# Side-chain changes in a minibinder against an asparaginase

The target is asparaginase from Betaproteobacteria bacterium.

Target sequence: MTSHEPLVFISCGGTIEKIYLPSSGTLGFDHSRVEKWLTSARLAPPWRCETLMLIDSLEMTAAHREALAARIAELPERHIIVLHGTDTMTESAQTLMLRRKADQVIVFTGAMVPAGLENSDAFFNLGLATSGVQLLSPGVYIAMSGRIFAADQAQKNHAEGMFESTKPNGSK

Starting binder sequence: MTREERRLYDRVIIAFELHPPKTKEEARRALRAGRRALRLGLVPSTPNFRENYRRILRVARGEA

The predicted pose of the binder on its target:
Amino acid sequence: MTSHEPLVFISCGGTIEKIYLPSSGTLGFDHSRVEKWLTSARLAPPWRCETLMLIDSLEMTAAHREALAARIAELPERHIIVLHGTDTMTESAQTLMLRRKADQVIVFTGAMVPAGLENSDAFFNLGLATSGVQLLSPGVYIAMSGRIFAADQAQKNHAEGMFESTKPNGSK
Amino acid sequence: MTREERRLYDRVIIAFELHPPKTKEEARRALRAGRRALRLGLVPSTPNFRENYRRILRVARGEA
Repeated sequence: MTSHEPLVFISCGGTIEKIYLPSSGTLGFDHSRVEKWLTSARLAPPWRCETLMLIDSLEMTAAHREALAARIAELPERHIIVLHGTDTMTESAQTLMLRRKADQVIVFTGAMVPAGLENSDAFFNLGLATSGVQLLSPGVYIAMSGRIFAADQAQKNHAEGMFESTKPNGSK
Repeated sequence: MTREERRLYDRVIIAFELHPPKTKEEARRALRAGRRALRLGLVPSTPNFRENYRRILRVARGEA
């Protein structure tokens, strides 16, 4: 009769949170909608969300990735989901492999298509990440494309619009 | 993606999904952007993409 362990969702932006901005005619950010999405998902475990930054991952610097790592090191929760842009998700995930607390399970996810669109992959990926974070051993993972990868074993295949396994290091 | 590819991708998402073009010239630009995004592998050619392409093509031809 163990109660569900709490979840924390850390938002870093990316396409998952982008909206159309009529004033500029571009996709961009105004505020995070993650709390609304999670409320609608009817999650059984206790949860909270936190907006750390709303940024396109192509604009992230090493300082942004260090800020994410520093924040995660302060968290009391062991089950951590990070919403992140897909283009450099693997860079941030690998930074976390070096900085996480030993008991933390950290699952990165995002979307290829903005969450506000009917054909978005956002909610599927969030469900995948939410399930994965509760079942995986301590470590850093990427939940995308119907799969869960170890953080150092994934890459974005731009031509397919999907994440896939990388070749082992030292492959000839 | 490069920053240029991201901008192209965003343009295509806007035109095909969020704010379709209304004039012939806007439609022609959107179609060129969509074709370029396909060639670069930035978007897949899904049934939804192809349906939107056909709708925009009708605007470009003055049929819609």

All structures and binding outcomes described here are computed predictions, not measurements.

## The binder's loops

Step 1 is p.Leu42Val, in a binder loop where the leucine only grazes target His158. The change is computed to be favorable and is kept. Valine makes equally little contact with His158, but binder Pro44 now rests against target Glu160. The shorter, branched side chain may help indirectly, by letting the loop settle closer to the target.

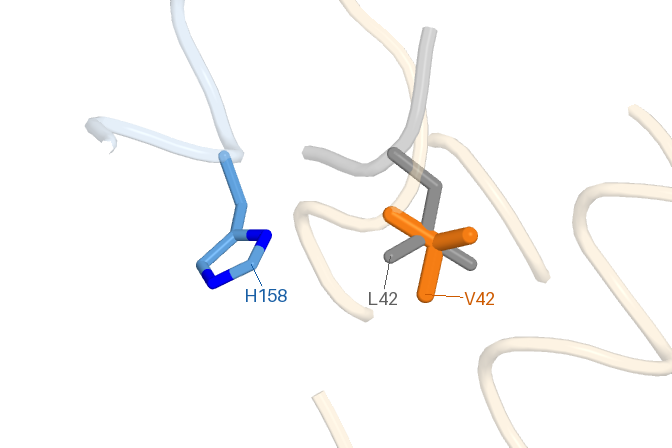
The p.Leu42Val change near target His158, with the old side chain in gray, the new one in orange and target residues in blue. Only one of the repeated predictions is pictured each time, with dashes for its possible hydrogen bonds; the text counts only contacts that most of the models share.

Step 2, p.His19Gln, replaces a loop histidine that lies against target Tyr20. This variant is predicted to bind more tightly and becomes the best design so far. Glutamine lies against the same tyrosine. Its flexible, amide-tipped side chain may fit the ring better, although the contacts show no clear difference.

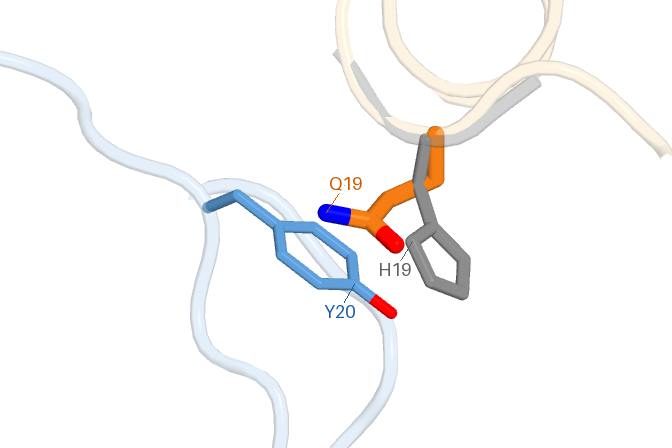
The p.His19Gln change beside target Tyr20.

## The face of the first helix

In step 3, p.Ile14Leu alters a first-helix residue nestled against target Tyr20, Thr26 and Leu27. Binding is predicted to weaken, and isoleucine stays. Leucine retains Tyr20 but loses Thr26 and Leu27. Since the two side chains are isomers, shape is the likely cause: isoleucine branches nearer the backbone, which seems to suit this patch of target strands.

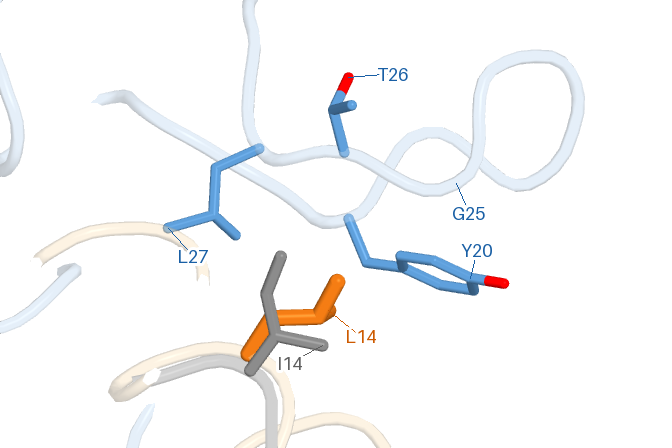
The p.Ile14Leu change with target Tyr20, Gly25, Thr26 and Leu27.

Step 4 applies p.Leu18Gly at the end of that helix, where the leucine meets target Leu117. The result is computed to be unfavorable, and the change is dropped. Glycine hardly reaches target Leu117 or Glu118, and the binder shifts. Binder Asp10 gains contacts with target Thr26 and Leu27, and binder Glu17 with target Val113. However, binder Arg3 loses its bonds to target Leu58 and Glu59, and binder Met1 no longer packs against target His158. A hydrophobic side chain at position 18 probably helps hold the whole helix in place.

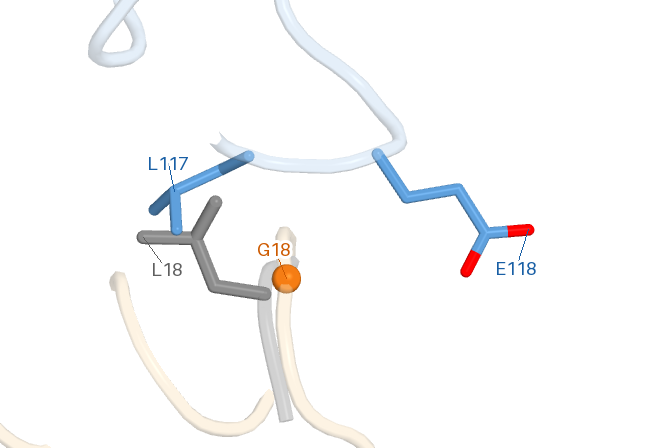
The p.Leu18Gly change near target Leu117 and Glu118, with the old binder laid onto the new pose.

Step 5 tests p.Arg6Gln. This first-helix arginine forms a salt bridge with target Asp87, hydrogen-bonds to Thr15 and leans on Leu58, while lying near the like charges of target Lys18 and Lys156. The variant is predicted to bind far more weakly and is not kept. Glutamine only skims target Lys18, Asp56, Leu58 and Asp87, and the backbone hydrogen bond between binder Gly41 and target Ala159 disappears. Arginine's reach and charge appear to be worth much more than any repulsion from the lysines.

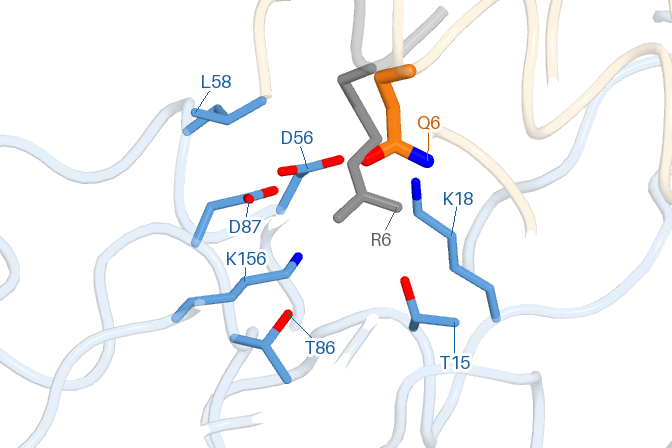
The p.Arg6Gln change among target Thr15, Lys18, Asp56, Leu58, Thr86, Asp87 and Lys156.

## Around the turn between the first and second helices

Step 6, p.Lys24Pro, concerns a second-helix lysine with no lasting target contact. Predicted binding is essentially unchanged, so lysine remains. Proline also stays clear of the target, and its position at the start of a helix may explain why its rigid ring is tolerated.

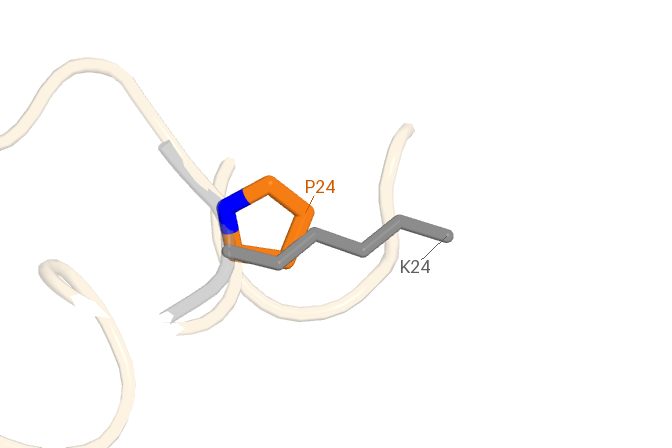
The p.Lys24Pro change, with no target residue close enough to be drawn.

Step 7 introduces p.Glu17Asn late in the first helix. In the best design so far, the glutamate lies against target Leu117 and hydrogen-bonds to target Asn119. The change is computed to be neutral and is not adopted. Asparagine keeps the Leu117 contact without the hydrogen bond, suggesting that this bond adds little.

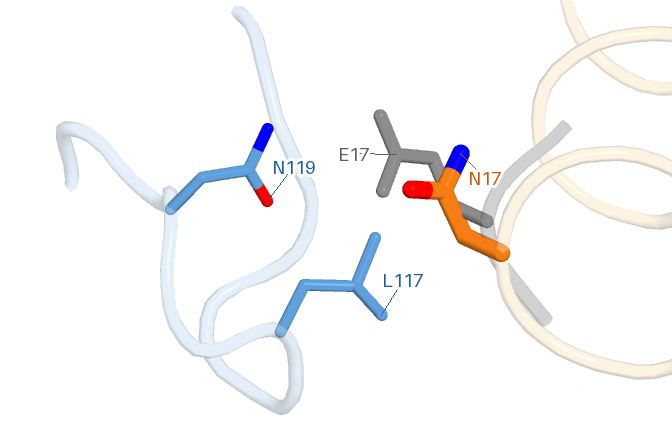
The p.Glu17Asn change near target Leu117 and Asn119.

In step 8, p.Glu17Ala trims the same glutamate, the partner of target Leu117 and Asn119, to a methyl group. No appreciable difference in binding is predicted, and glutamate stays. Even alanine reaches Leu117, so neither length nor charge seems necessary here.

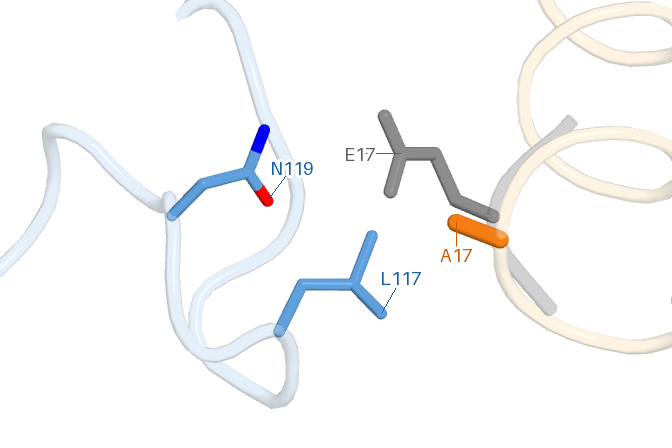
The p.Glu17Ala change near target Leu117 and Asn119.

Step 9, p.Gln19Ser, shortens the loop residue resting on target Tyr20. The serine variant is predicted to bind more weakly and is set aside. It still touches Tyr20 but presumably covers less of the ring. Size alone cannot be the rule, because the bulkier histidine also fares less well than glutamine.

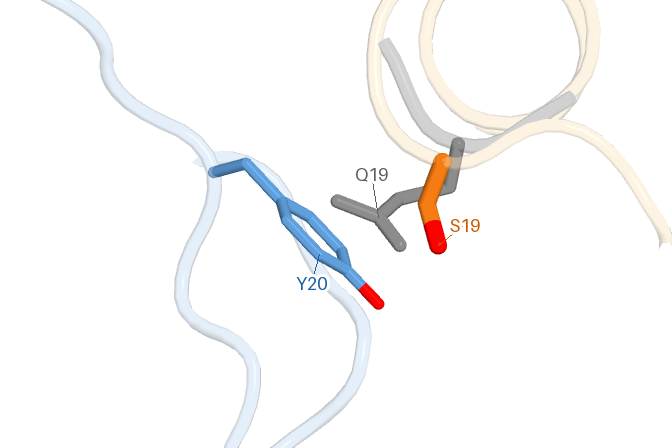
The p.Gln19Ser change beside target Tyr20.

## The amino terminus and the edges of the interface

Step 10 combines p.Arg3Asn/p.Asn48Ser. Binder Arg3, early in the first helix, hydrogen-bonds to the backbone of target Leu58 and both packs and forms a salt bridge with target Glu59. Binder Asn48, in the third helix, just brushes target Asn119. The pair is computed to be strongly unfavorable and is discarded. No reliable bound arrangement emerges, so new contacts cannot be described. Loss of the arginine's bonds is a plausible cause, but neither change is tested alone.

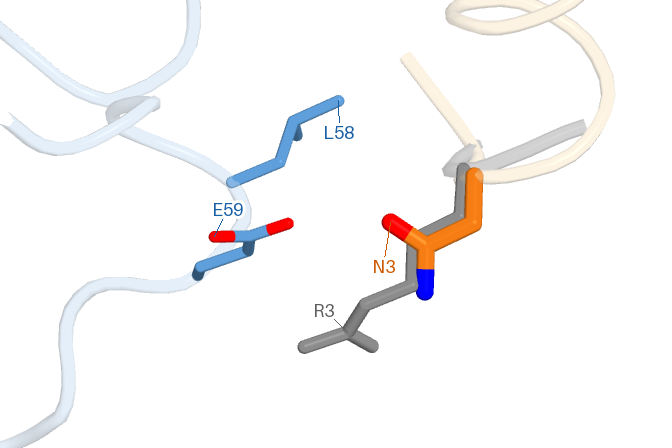
The p.Arg3Asn change with target Leu58 and Glu59.

Step 11, p.Arg3His/p.Tyr9Phe, replaces the same arginine at target Leu58 and Glu59, along with a first-helix tyrosine that hydrogen-bonds to the backbone of target Met112. Predicted binding is about level, and neither change is carried forward. Histidine rests on Leu58 and hydrogen-bonds to Glu59, while phenylalanine, lacking the hydroxyl, scarcely meets Met112. Unless the effects cancel, both the salt bridge and the tyrosine's hydrogen bond seem dispensable when these other contacts remain.

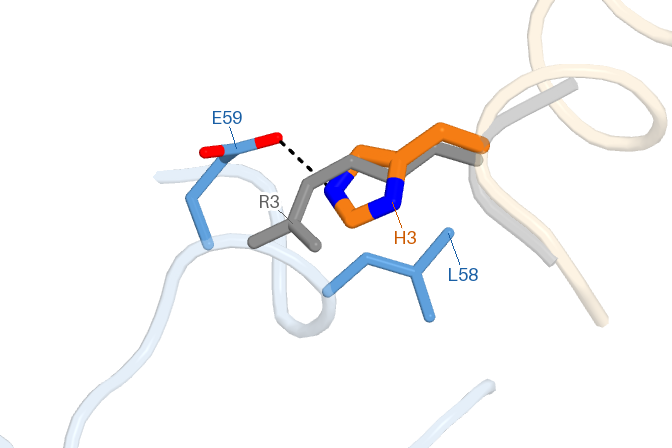
The p.Arg3His change with target Leu58 and Glu59.

Step 12 pairs p.Glu17His/p.Val42Leu. The glutamate contacts target Leu117 and Asn119, and the valine grazes target His158. Weaker binding is predicted, so both existing residues stay. Histidine keeps only Leu117, and leucine has no persistent target contact. Binder Met1 trades packing on target His158 for a backbone hydrogen bond to target Asp87, and binder Ile13 leaves target Pro114. Undoing step 1 could account for the decline, though histidine may contribute.

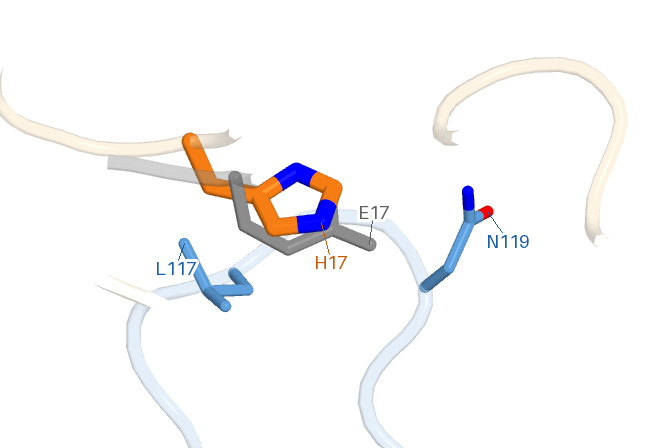
The p.Glu17His change near target Leu117 and Asn119.

In step 13, p.Tyr9His/p.Gly41Glu changes the tyrosine bonded to target Met112 and a loop glycine whose backbone hydrogen-bonds to that of target Ala159. The combination is computed to be unfavorable and is dropped. Both bonds vanish: histidine hardly touches Met112, and glutamate only skims target His158 and Ala159. Glycine may permit a loop conformation that other residues resist. Step 11 hints that losing the tyrosine's bond matters less, but the two effects are not separated.

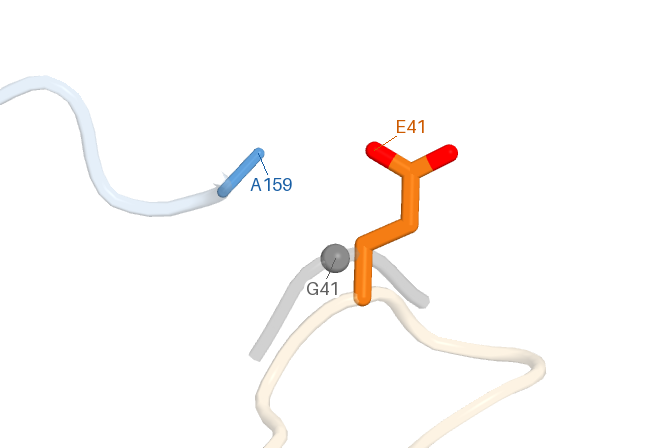
The p.Gly41Glu change beside target Ala159.

Step 14 makes p.Thr2Leu in the amino-terminal loop, where threonine has a glancing contact with target Leu58. The computed effect is neutral, and threonine is retained. Leucine comes no closer, so its extra hydrophobic surface probably goes unused.

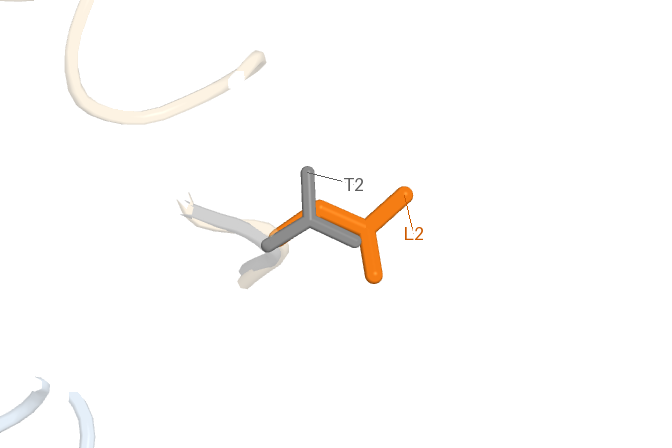
The p.Thr2Leu change, with no target residue close enough to be drawn.

## The patch at target Tyr20 and Leu117, and the third helix

Step 15 is p.Glu17Asp/p.Leu18Ile. Both binder residues lie against target Leu117, and the glutamate also bonds to target Asn119. The variant is predicted to bind more tightly and becomes the best design so far. Aspartate only brushes Leu117 and Asn119, and binder Ile13 loses target Pro114, but Ile18 now spans target Tyr20 and Leu117. This bridge between a strand and a loop is the likely benefit, although both changes arrive together.

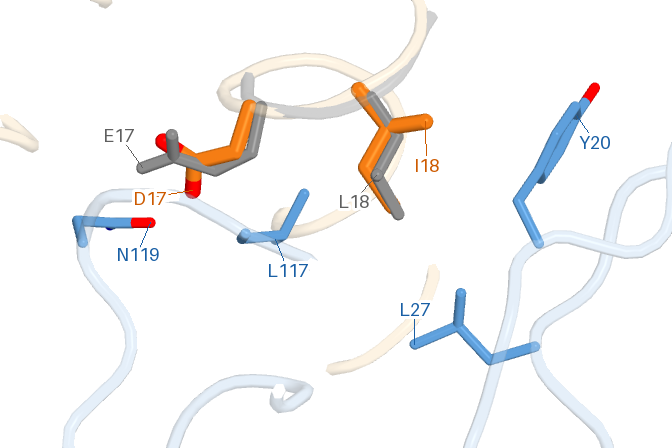
The p.Glu17Asp/p.Leu18Ile changes with target Tyr20, Leu27, Leu117 and Asn119.

Step 16, p.Ile14Leu/p.Asp17Asn, alters the isoleucine seated on target Tyr20, Thr26 and Leu27 and the aspartate that grazes target Leu117 and Asn119. The pair is computed to be unfavorable and is not kept. Asparagine rests on Leu117 and binder Ile13 regains target Pro114, but leucine again holds only Tyr20. As in step 3, the lost strand contacts are the probable cost.

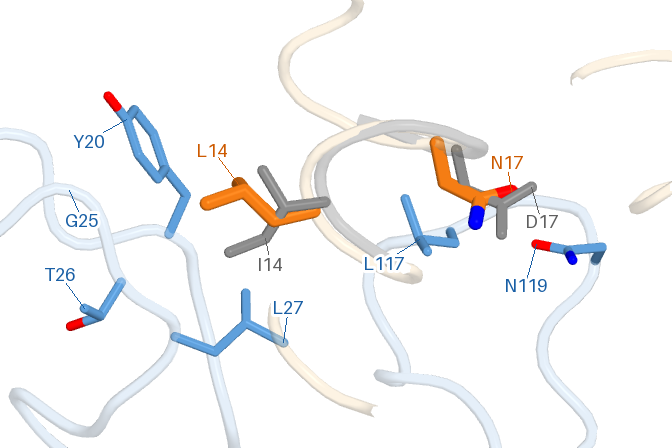
The p.Ile14Leu/p.Asp17Asn changes with target Tyr20, Gly25, Thr26, Leu27, Leu117 and Asn119.

Step 17 applies p.Asp17Asn alone, again at the residue that lightly touches target Leu117 and Asn119. Binding is predicted to stay about the same, and aspartate remains. Asparagine settles against Leu117 without evident benefit. This points to Leu14 as the liability in step 16 and supports Ile18 as the main gain in step 15.

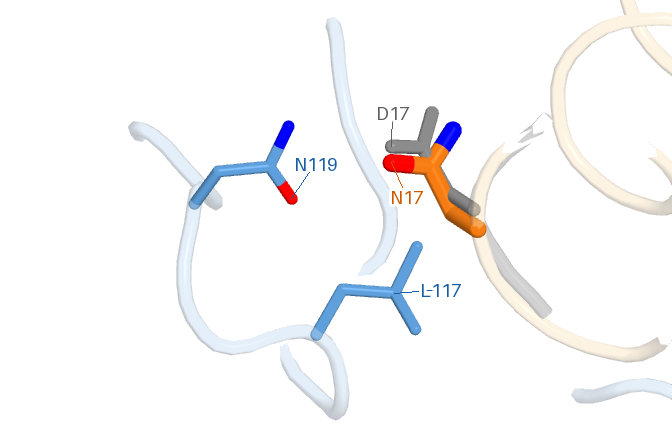
The p.Asp17Asn change near target Leu117 and Asn119.

Step 18, p.Asn52Ala, changes a third-helix residue that makes no stable contact with the target. It is computed to make little difference and is not adopted. Alanine likewise stays off the interface, which probably explains the indifference.

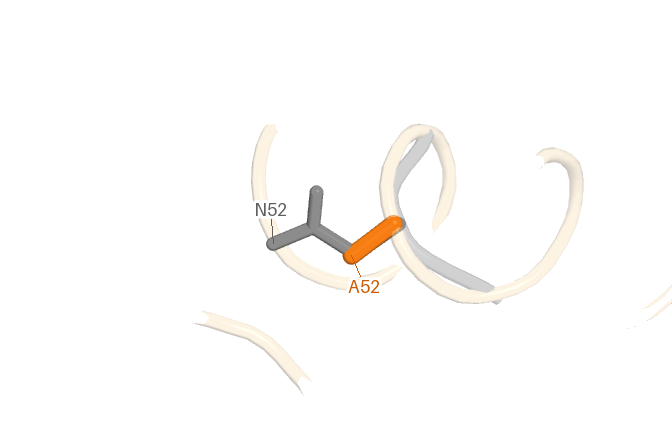
The p.Asn52Ala change, with no target residue close enough to be drawn.

## The interface as a whole

The best design overall carries p.Glu17Asp/p.Leu18Ile/p.His19Gln/p.Leu42Val. It is predicted to bind far more tightly than the starting design, and its interface is modelled with confidence.

Final binder sequence: MTREERRLYDRVIIAFDIQPPKTKEEARRALRAGRRALRLGVVPSTPNFRENYRRILRVARGEA

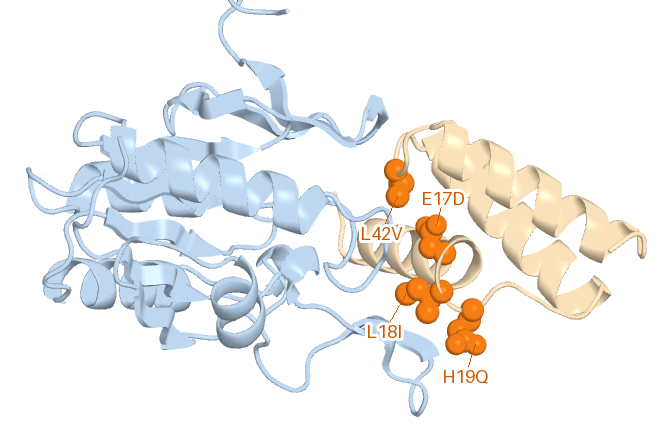
The whole final complex, with the target in pale blue, the binder in pale orange and side chains that differ from the start as orange spheres.

The predictions favor a binder whose first helix combines polar anchoring at one end with closely fitted hydrophobic packing at the other. At the polar end, position 6 calls for arginine, reaching target Asp87 and Thr15. Position 3 appears to need a side chain that engages target Leu58 and Glu59, as arginine and histidine do. Binder Asp10 forms a salt bridge with target Lys18, but its importance is untested.

At the hydrophobic end, the predictions favor isoleucine at position 14, against target Tyr20, Thr26 and Leu27, and probably isoleucine at position 18, between target Tyr20 and Leu117. Glutamine is the preferred residue of those tried at position 19. In the loop facing target His158 to Gly161, valine is favored over leucine at position 42, and Gly41 is worth preserving for its backbone bond.

Binder positions 2, 24 and 52 tolerate the changes tried, and position 17 accepts several small or polar residues. The predictions argue against glutamine at 6, leucine at 14, glycine at 18 and serine at 19. They also counsel caution with asparagine at 3 and glutamate at 41, each seen only alongside another change.